# Mutating an antibody Fv against a Niabella LuxR-family protein

The most distinctive residue of this site was an arginine in a loop, next to a helical surface rich in lysines and other arginines. The target was a LuxR-family regulatory protein from Niabella, possibly just one domain of it, and the binder was an antibody Fv. All structures and binding outcomes here were computed, and none was measured.

Target sequence: MQTQSQWKVERLSEECILRVTMDISVDDIAALLVNDKSKIDLAKEMIRVRQPLFDALSVREKEILRLVIQPLSNKQVAGALNIALDTVKTHRKNLMRKLSCRSLKELMEYRVFYDG

Starting Fv: VH: EVQLQESGPSLVKPSQTLSLTCSVTGDSITLGFWSWIRKFPGNKLEYMGYIDDEGDTDYHPSLKSRISITRDTSKNQYYLQLNSVTTEDTATYYCARDWLDYWGQGTSVTVSS VL: DIVLTQSPATLSVTPGDSVSLSCRASQSVSNYLHWYQQKSHESPRLLIKYASTLESGIPSRFSGSGSGTDFTLSINSVETEDFGMYFCQQDGDSPWTFGGGTKLEIK

The two are predicted to dock like this:
């Protein structure tokens, strides 16, 4: 049971309006606002940095990246594109280098440049 | 600070298997690409292969029949095995991170009877 | 395999001279060409990535230029710590390959 903060939640109407009431200090409000703004600014900066990297990819590289970040395994990508498994591995390595990614998790953050 | 350190025998007999260890501190081998490179007498460098964040490997085609790169994530170490060595495998062996931005200090290996 | 041909094989200079080192690829590597320095008894050190981008912590007297097949590493006003081997490396196509190196030595 946490006792560090108190808040209430009530449903106000059939239109799904929720009232959340909590007691927080003014300093706590300022810290929350700064933290959320910092996260938004970081996300904007990451998109700004990544957009040129994404735009520099070839059509083929973007096609492979789209499948990899579904995610699909290397074998599944090879099957979908009817190409050799070793060819997919080479493309994935080059994509990760070009996009400055060190993991599939980071690579999947490029989803924002597709379907959106 | 990221550091890579090679270890293993300095002398191996022809037809045996060369086994080397790369010990990594300051980073996790579960992220990025972890490579082996060798430098022959006469200053020729050869990229041998890597193991990636998911444990998949890729090897230089000329070595593919006799090379193996493996890892132990609990020790933060990765390994080179090169089977059926000859005197032409005499070289300084390096491990390196990702896109070759950090290298180990290198270990000299001589293949000789 | 993409062959990288470095020239000259040896370059003898006096500290303070400005020099250029050449790397020529047997086929286009776009800008996926990187430069390394290796001093005696040391491991290679990345200087320039993507043909022209200076790696963090590398002195600004180093610069790179070129694209496709012809690349140049330039050192403006060579310092005594700059002597050693210089290698180019490409990762635009598999397998990744290195040039044969240029030795920069004191005259």

Binder residues are labelled heavy or light and numbered sequentially along each chain. The baseline means the best design going into a round.

In the starting model, the loop arginine, target R102, formed salt bridges with heavy D27 and D98. Heavy F33 and W99 lay against the neighbouring helix, around target K93, M96 and R97.

## Round 1: heavy L100F

Heavy L100, in CDR-H3, had no consistent contact with the target. With L100F, predicted binding stayed put, and the baseline was kept.

The phenylalanine found no steady partner either. Elsewhere, light Y32 gained a hydrogen bond to target E61, while heavy K64 lost its salt bridge to target D86. These and other small exchanges may have cancelled out.

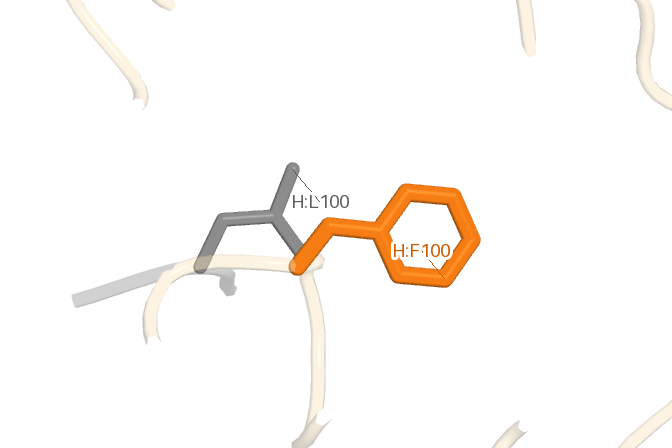
Heavy L100F is shown with the old side chain in gray and the new in orange, with no target residue (blue in other close-ups) near enough to draw. Here and below, any dashes link polar atoms that lie close in one sampled model; some don't hold up in repeat predictions, and the text doesn't count them.

## Round 2: heavy F33P

Heavy F33, in CDR-H1, rested against target K93 and M96. F33P weakened predicted affinity and was dropped.

Proline still touched target K93 but no longer reached M96. Its small ring probably could not replace the broad nonpolar face that phenylalanine offered the methionine.

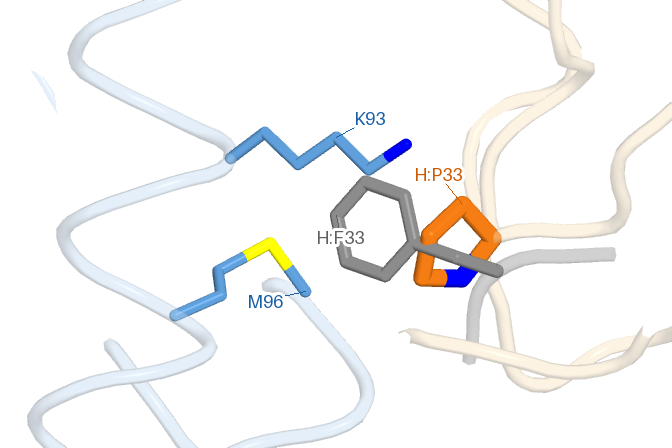
Heavy F33P is shown with target K93 and M96.

## Round 3: heavy D27E/W99F and light Y50W

Heavy D27 in CDR-H1 paired with target R102, heavy W99 in CDR-H3 covered target M96 and R97, and light Y50 in CDR-L2 grazed target R97. Carrying these mutations, the binder formed a far weaker modelled interaction than the baseline did.

Heavy E27 kept the salt bridge, heavy F99 touched target M96, R97 and S100, and light W50 reached target L53 and S100. However, the Fv shifted, breaking the heavy D53 hydrogen bond to target L104 and the light D91 salt bridge to target R97. The resized aromatics may have unseated it, though no single mutation could be blamed.

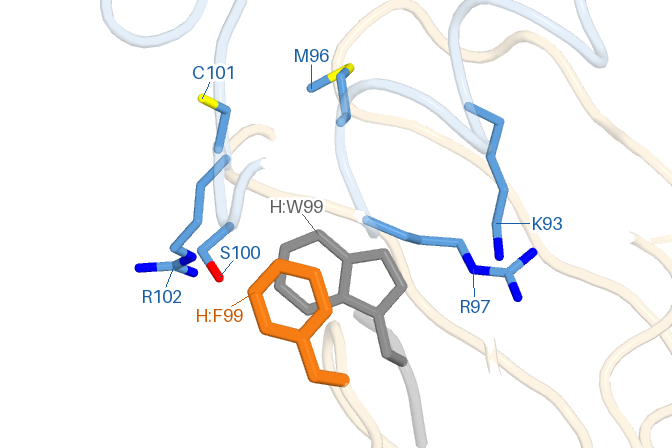
Heavy W99F is shown among target residues including M96, R97 and S100.

## Round 4: heavy F33W/D58P and light H34N

Heavy F33 sat on target K93 and M96, whereas heavy D58 in CDR-H2 only brushed target T90 and light H34 in CDR-L1 hardly reached target R97. Against the baseline, the combination was predicted to lose on binding.

Heavy W33 kept the same partners, heavy P58 had no steady contact, and light N34 hydrogen-bonded to target R97. Among other rearrangements, heavy W99 came off target M96. Crowding by the larger ring or strain from proline could have been responsible, but neither was tested alone.

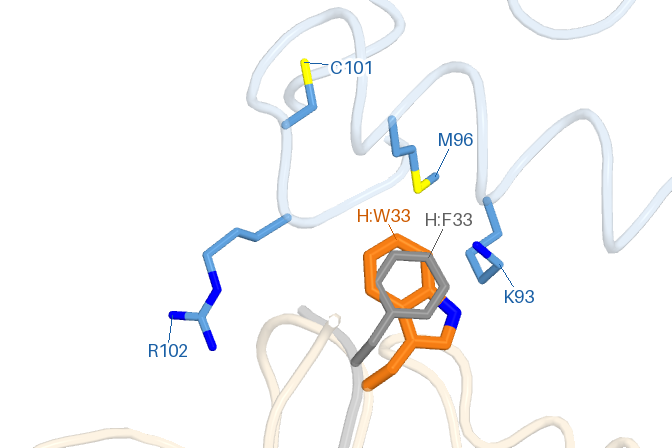
Heavy F33W is shown with target K93, M96, C101 and R102.

## Round 5: light Y50F

Light Y50 made only glancing contact with target R97. When Y50F removed its hydroxyl, computed binding stayed about level, so tyrosine remained.

The phenylalanine lay along target R97 and K98. The hydroxyl apparently mattered little here, and the added contacts brought no clear benefit.

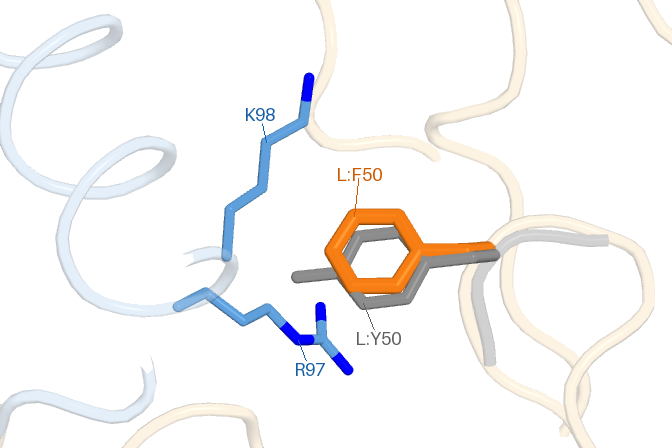
Light Y50F is shown with target R97 and K98, with the old binder laid onto the new pose.

## Round 6: heavy L31S/F33L/W99V

Heavy L31, in CDR-H1, leaned on target R102 and hydrogen-bonded to it through the backbone. Heavy F33 and W99 together covered target K93, M96 and R97. L31S/F33L/W99V sharply weakened predicted affinity.

The variant could not be placed reliably on the target, so its contacts were unknown. Shrinking all these side chains at once plausibly removed too much nonpolar surface.

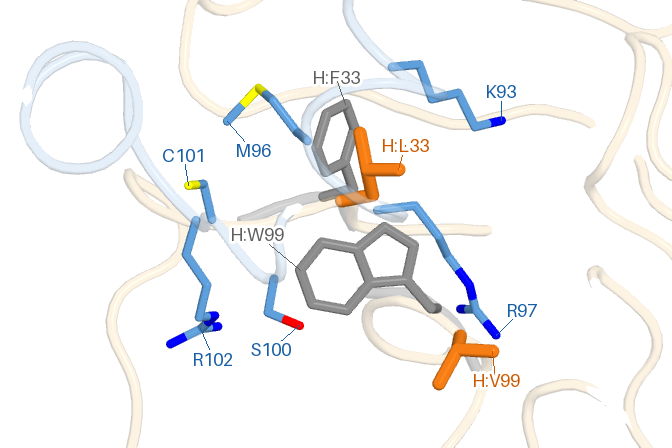
Heavy F33L/W99V is shown laid onto the earlier design's pose, near target K93, M96, R97 and R102.

## Round 7: heavy D53M

Heavy D53, in CDR-H2, touched target S103 and hydrogen-bonded to the backbone of target L104. Carrying D53M, the binder formed a weaker predicted interaction than the baseline did.

Methionine gave up those contacts and settled against target M96. That nonpolar contact probably did not repay the loss of a well-placed hydrogen bond acceptor and a negative charge near a basic surface.

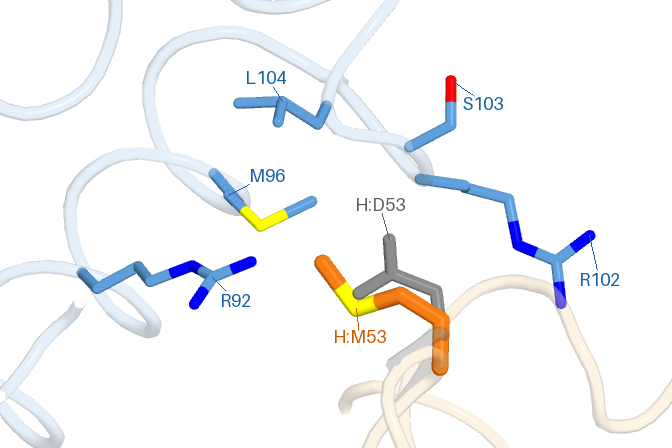
Heavy D53M is shown with target R92, M96, R102, S103 and L104.

## Round 8: heavy F33L

This time F33L alone replaced the ring that lay on target K93 and M96. In the predictions, it lost to the baseline on binding.

Leucine held no steady contact, and the Fv moved, losing the links from heavy Y47 to target K93 and from heavy K64 to target D86. Together with the proline result, this suggested that the position needed phenylalanine's reach and flat shape as well as its hydrophobicity.

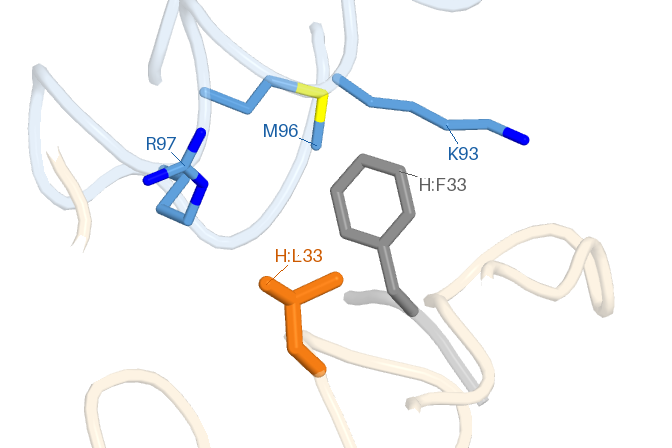
Heavy F33L is shown with target K93, M96 and R97.

## Round 9: heavy R97Q

Heavy R97, in CDR-H3, held its positive charge close to target R102. With R97Q, predicted binding went up, and the variant became the baseline.

Glutamine scarcely touched target R102, so the gain likely came from relieving repulsion. Elsewhere, heavy D53 reached target R102, heavy D58 formed a salt bridge with target K89, and heavy W99 hydrogen-bonded to the backbone of target K93. Removing the charge may have let the surrounding loops settle closer.

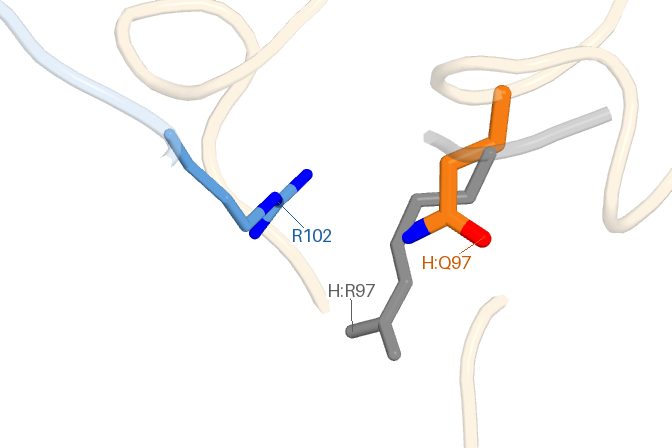
Heavy R97Q is shown with target R102.

## Round 10: light W96Y

In the new baseline, light W96 in CDR-L3 rested against target T90 and K93. W96Y improved predicted affinity and was carried forward with heavy R97Q.

Tyrosine let go of target K93 but stayed against T90 and added a hydrogen bond to it. A ring tipped with a hydroxyl probably suited threonine, which has both a methyl group and a hydroxyl of its own.

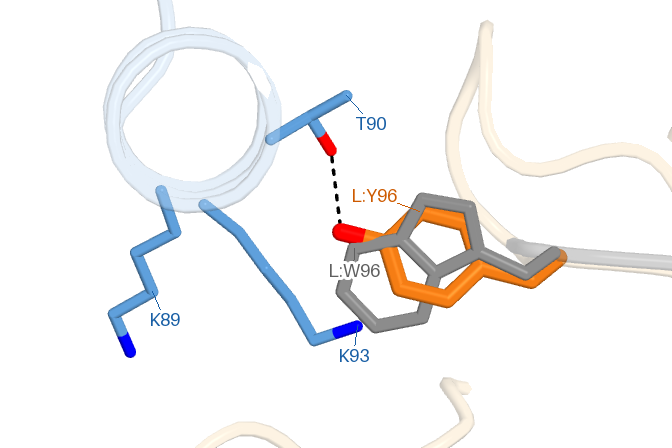
Light W96Y is shown with target K89, T90 and K93.

## Round 11: heavy L31Q

Heavy L31 still lay against target R102 and made a backbone hydrogen bond to it. Carrying L31Q, the binder formed a modelled interaction that roughly matched the baseline's, and the mutation was not adopted in this round.

Glutamine stayed against the arginine without that hydrogen bond. The position seemed to tolerate a polar side chain of similar size.

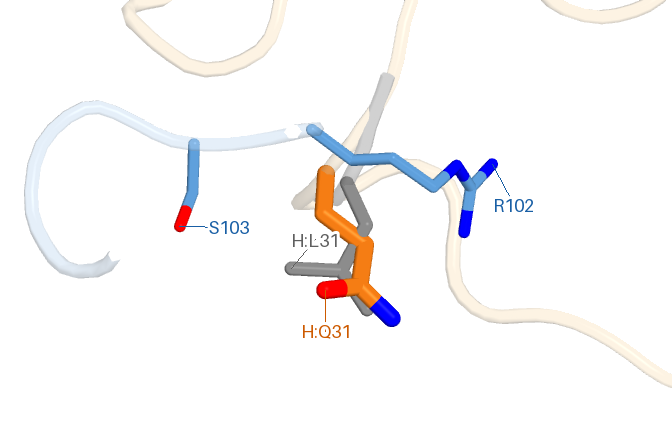
Heavy L31Q is shown with target R102 and S103.

## Round 12: heavy G32P

Heavy G32, in CDR-H1, shared a backbone-to-backbone hydrogen bond with target R102. Against the baseline, G32P was predicted to lose by a wide margin.

Proline touched target R102 and its backbone still hydrogen-bonded to that residue, but the pairing between main chains was gone. Heavy D53 also lost hold of target R102, S103 and L104. Proline lacks an amide hydrogen and restricts the backbone, which likely spoiled the close fit against the target loop.

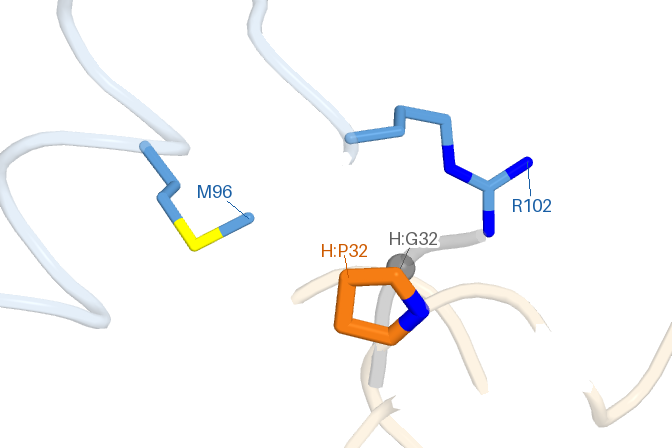
Heavy G32P is shown with target M96 and R102.

## Round 13: heavy L31Q/D58Y and light Y32E

Heavy L31 contacted target R102, and heavy D58 paired with target K89. Light Y32, in CDR-L1, hydrogen-bonded to target E61 and K98 and touched target N94. With these mutations together, computed binding rose, and all of them entered the baseline.

Heavy Q31 stayed on target R102, and heavy Y58 traded the salt bridge for contact with target D86. Light E32 formed a salt bridge with target K98, despite sitting near the like-charged target E61. Because heavy L31Q had been neutral alone, the gain probably involved one or both of the other mutations, whose effects were not separated.

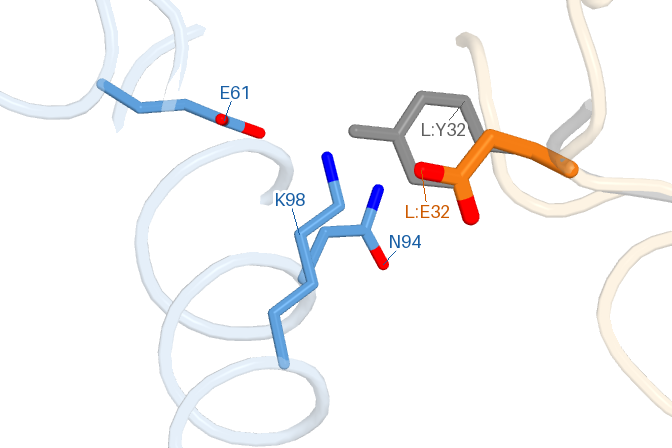
Light Y32E is shown with target E61, N94 and K98.

## Round 14: heavy F33M/Y58N and light E32S

Heavy F33 covered target K93 and M96, heavy Y58 touched target D86, and light E32 paired with target K98. These mutations greatly weakened predicted affinity and were discarded.

Heavy M33 kept only target K93, heavy N58 contacted target K89, and light S32 had no steady partner. Light Y96 also left target T90, and heavy D52 lost a salt bridge to target R92. The drop likely reflected several losses together.

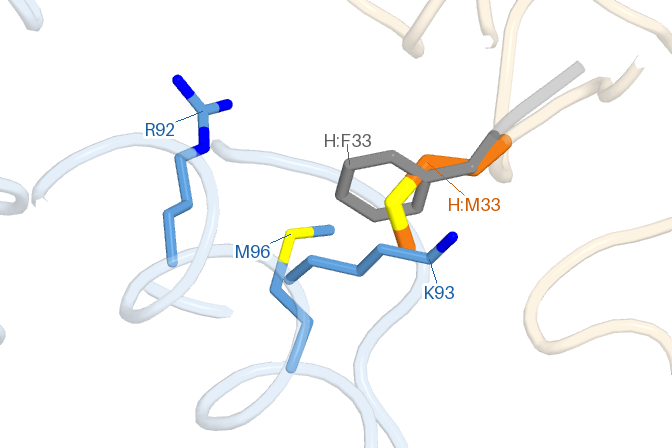
Heavy F33M is shown with target R92, K93 and M96.

## Round 15: heavy F33M/Y58L and light D91F

Heavy F33 again started on target K93 and M96, and heavy Y58 on target D86. Light D91, in CDR-L3, formed salt bridges with target K93 and R97, and its backbone hydrogen-bonded to target N94. Carrying these mutations, the binder formed a weaker predicted interaction than the baseline, which stood.

Heavy M33 again missed target M96, while heavy L58 touched target D86 and K89. Light F91 retained only the backbone hydrogen bond, and heavy D52 and D53 switched their salt bridges from target R92 to K93. Losing either the heavy F33 ring or the light D91 charge could have explained the result.

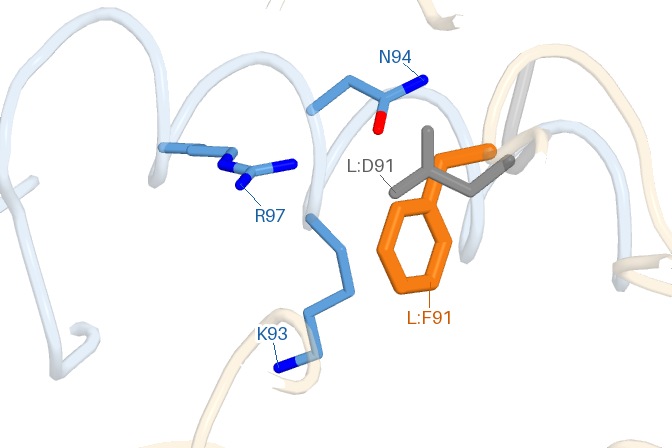
Light D91F is shown with target K93, N94 and R97.

## The best design: heavy L31Q/D58Y/R97Q and light Y32E/W96Y

The design from round 13, which also carried the mutations from rounds 9 and 10, was the best overall. Its predicted binding was far better than that of the starting Fv, and its interface was modelled with confidence.

Final Fv: VH: EVQLQESGPSLVKPSQTLSLTCSVTGDSITQGFWSWIRKFPGNKLEYMGYIDDEGDTYYHPSLKSRISITRDTSKNQYYLQLNSVTTEDTATYYCAQDWLDYWGQGTSVTVSS VL: DIVLTQSPATLSVTPGDSVSLSCRASQSVSNELHWYQQKSHESPRLLIKYASTLESGIPSRFSGSGSGTDFTLSINSVETEDFGMYFCQQDGDSPYTFGGGTKLEIK

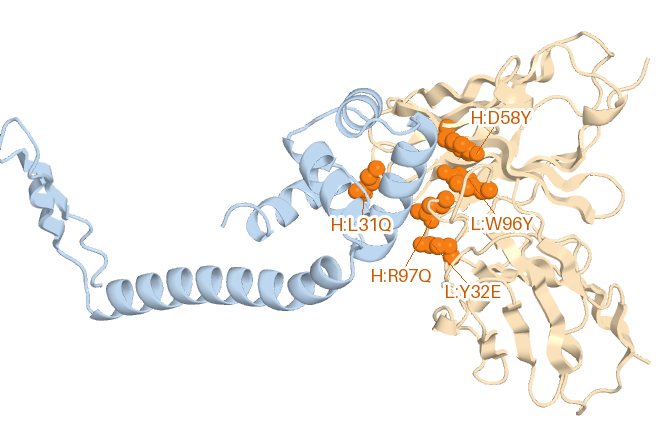
The final complex is shown with the target in pale blue, the binder in pale orange and the side chains that differ from the start as orange spheres.

## What this target wanted from a binder

The predictions favored acidic side chains around an aromatic centre. In the final model, heavy D27 and D98 paired with target R102, heavy D52 and D53 with target R92, light D91 with target K93 and R97, and light E32 with target K98. Beside target R102, the models preferred neutral glutamine to arginine at heavy 97, and glycine to proline at heavy 32.

At the centre, they favored keeping heavy F33 and W99 over target K93, M96 and R97, although heavy W99 was only ever changed alongside other residues. Light 96 did better as a tyrosine able to hydrogen-bond to target T90, while heavy Y58 and light E32 were supported only in combination. Heavy 31, heavy 100 and light 50 each tolerated a substitution.

The predictions argued against a positive charge next to target R102, proline at heavy 32 or 33, smaller side chains in the aromatic centre, and trading the hydrogen bond of heavy D53 for a nonpolar contact.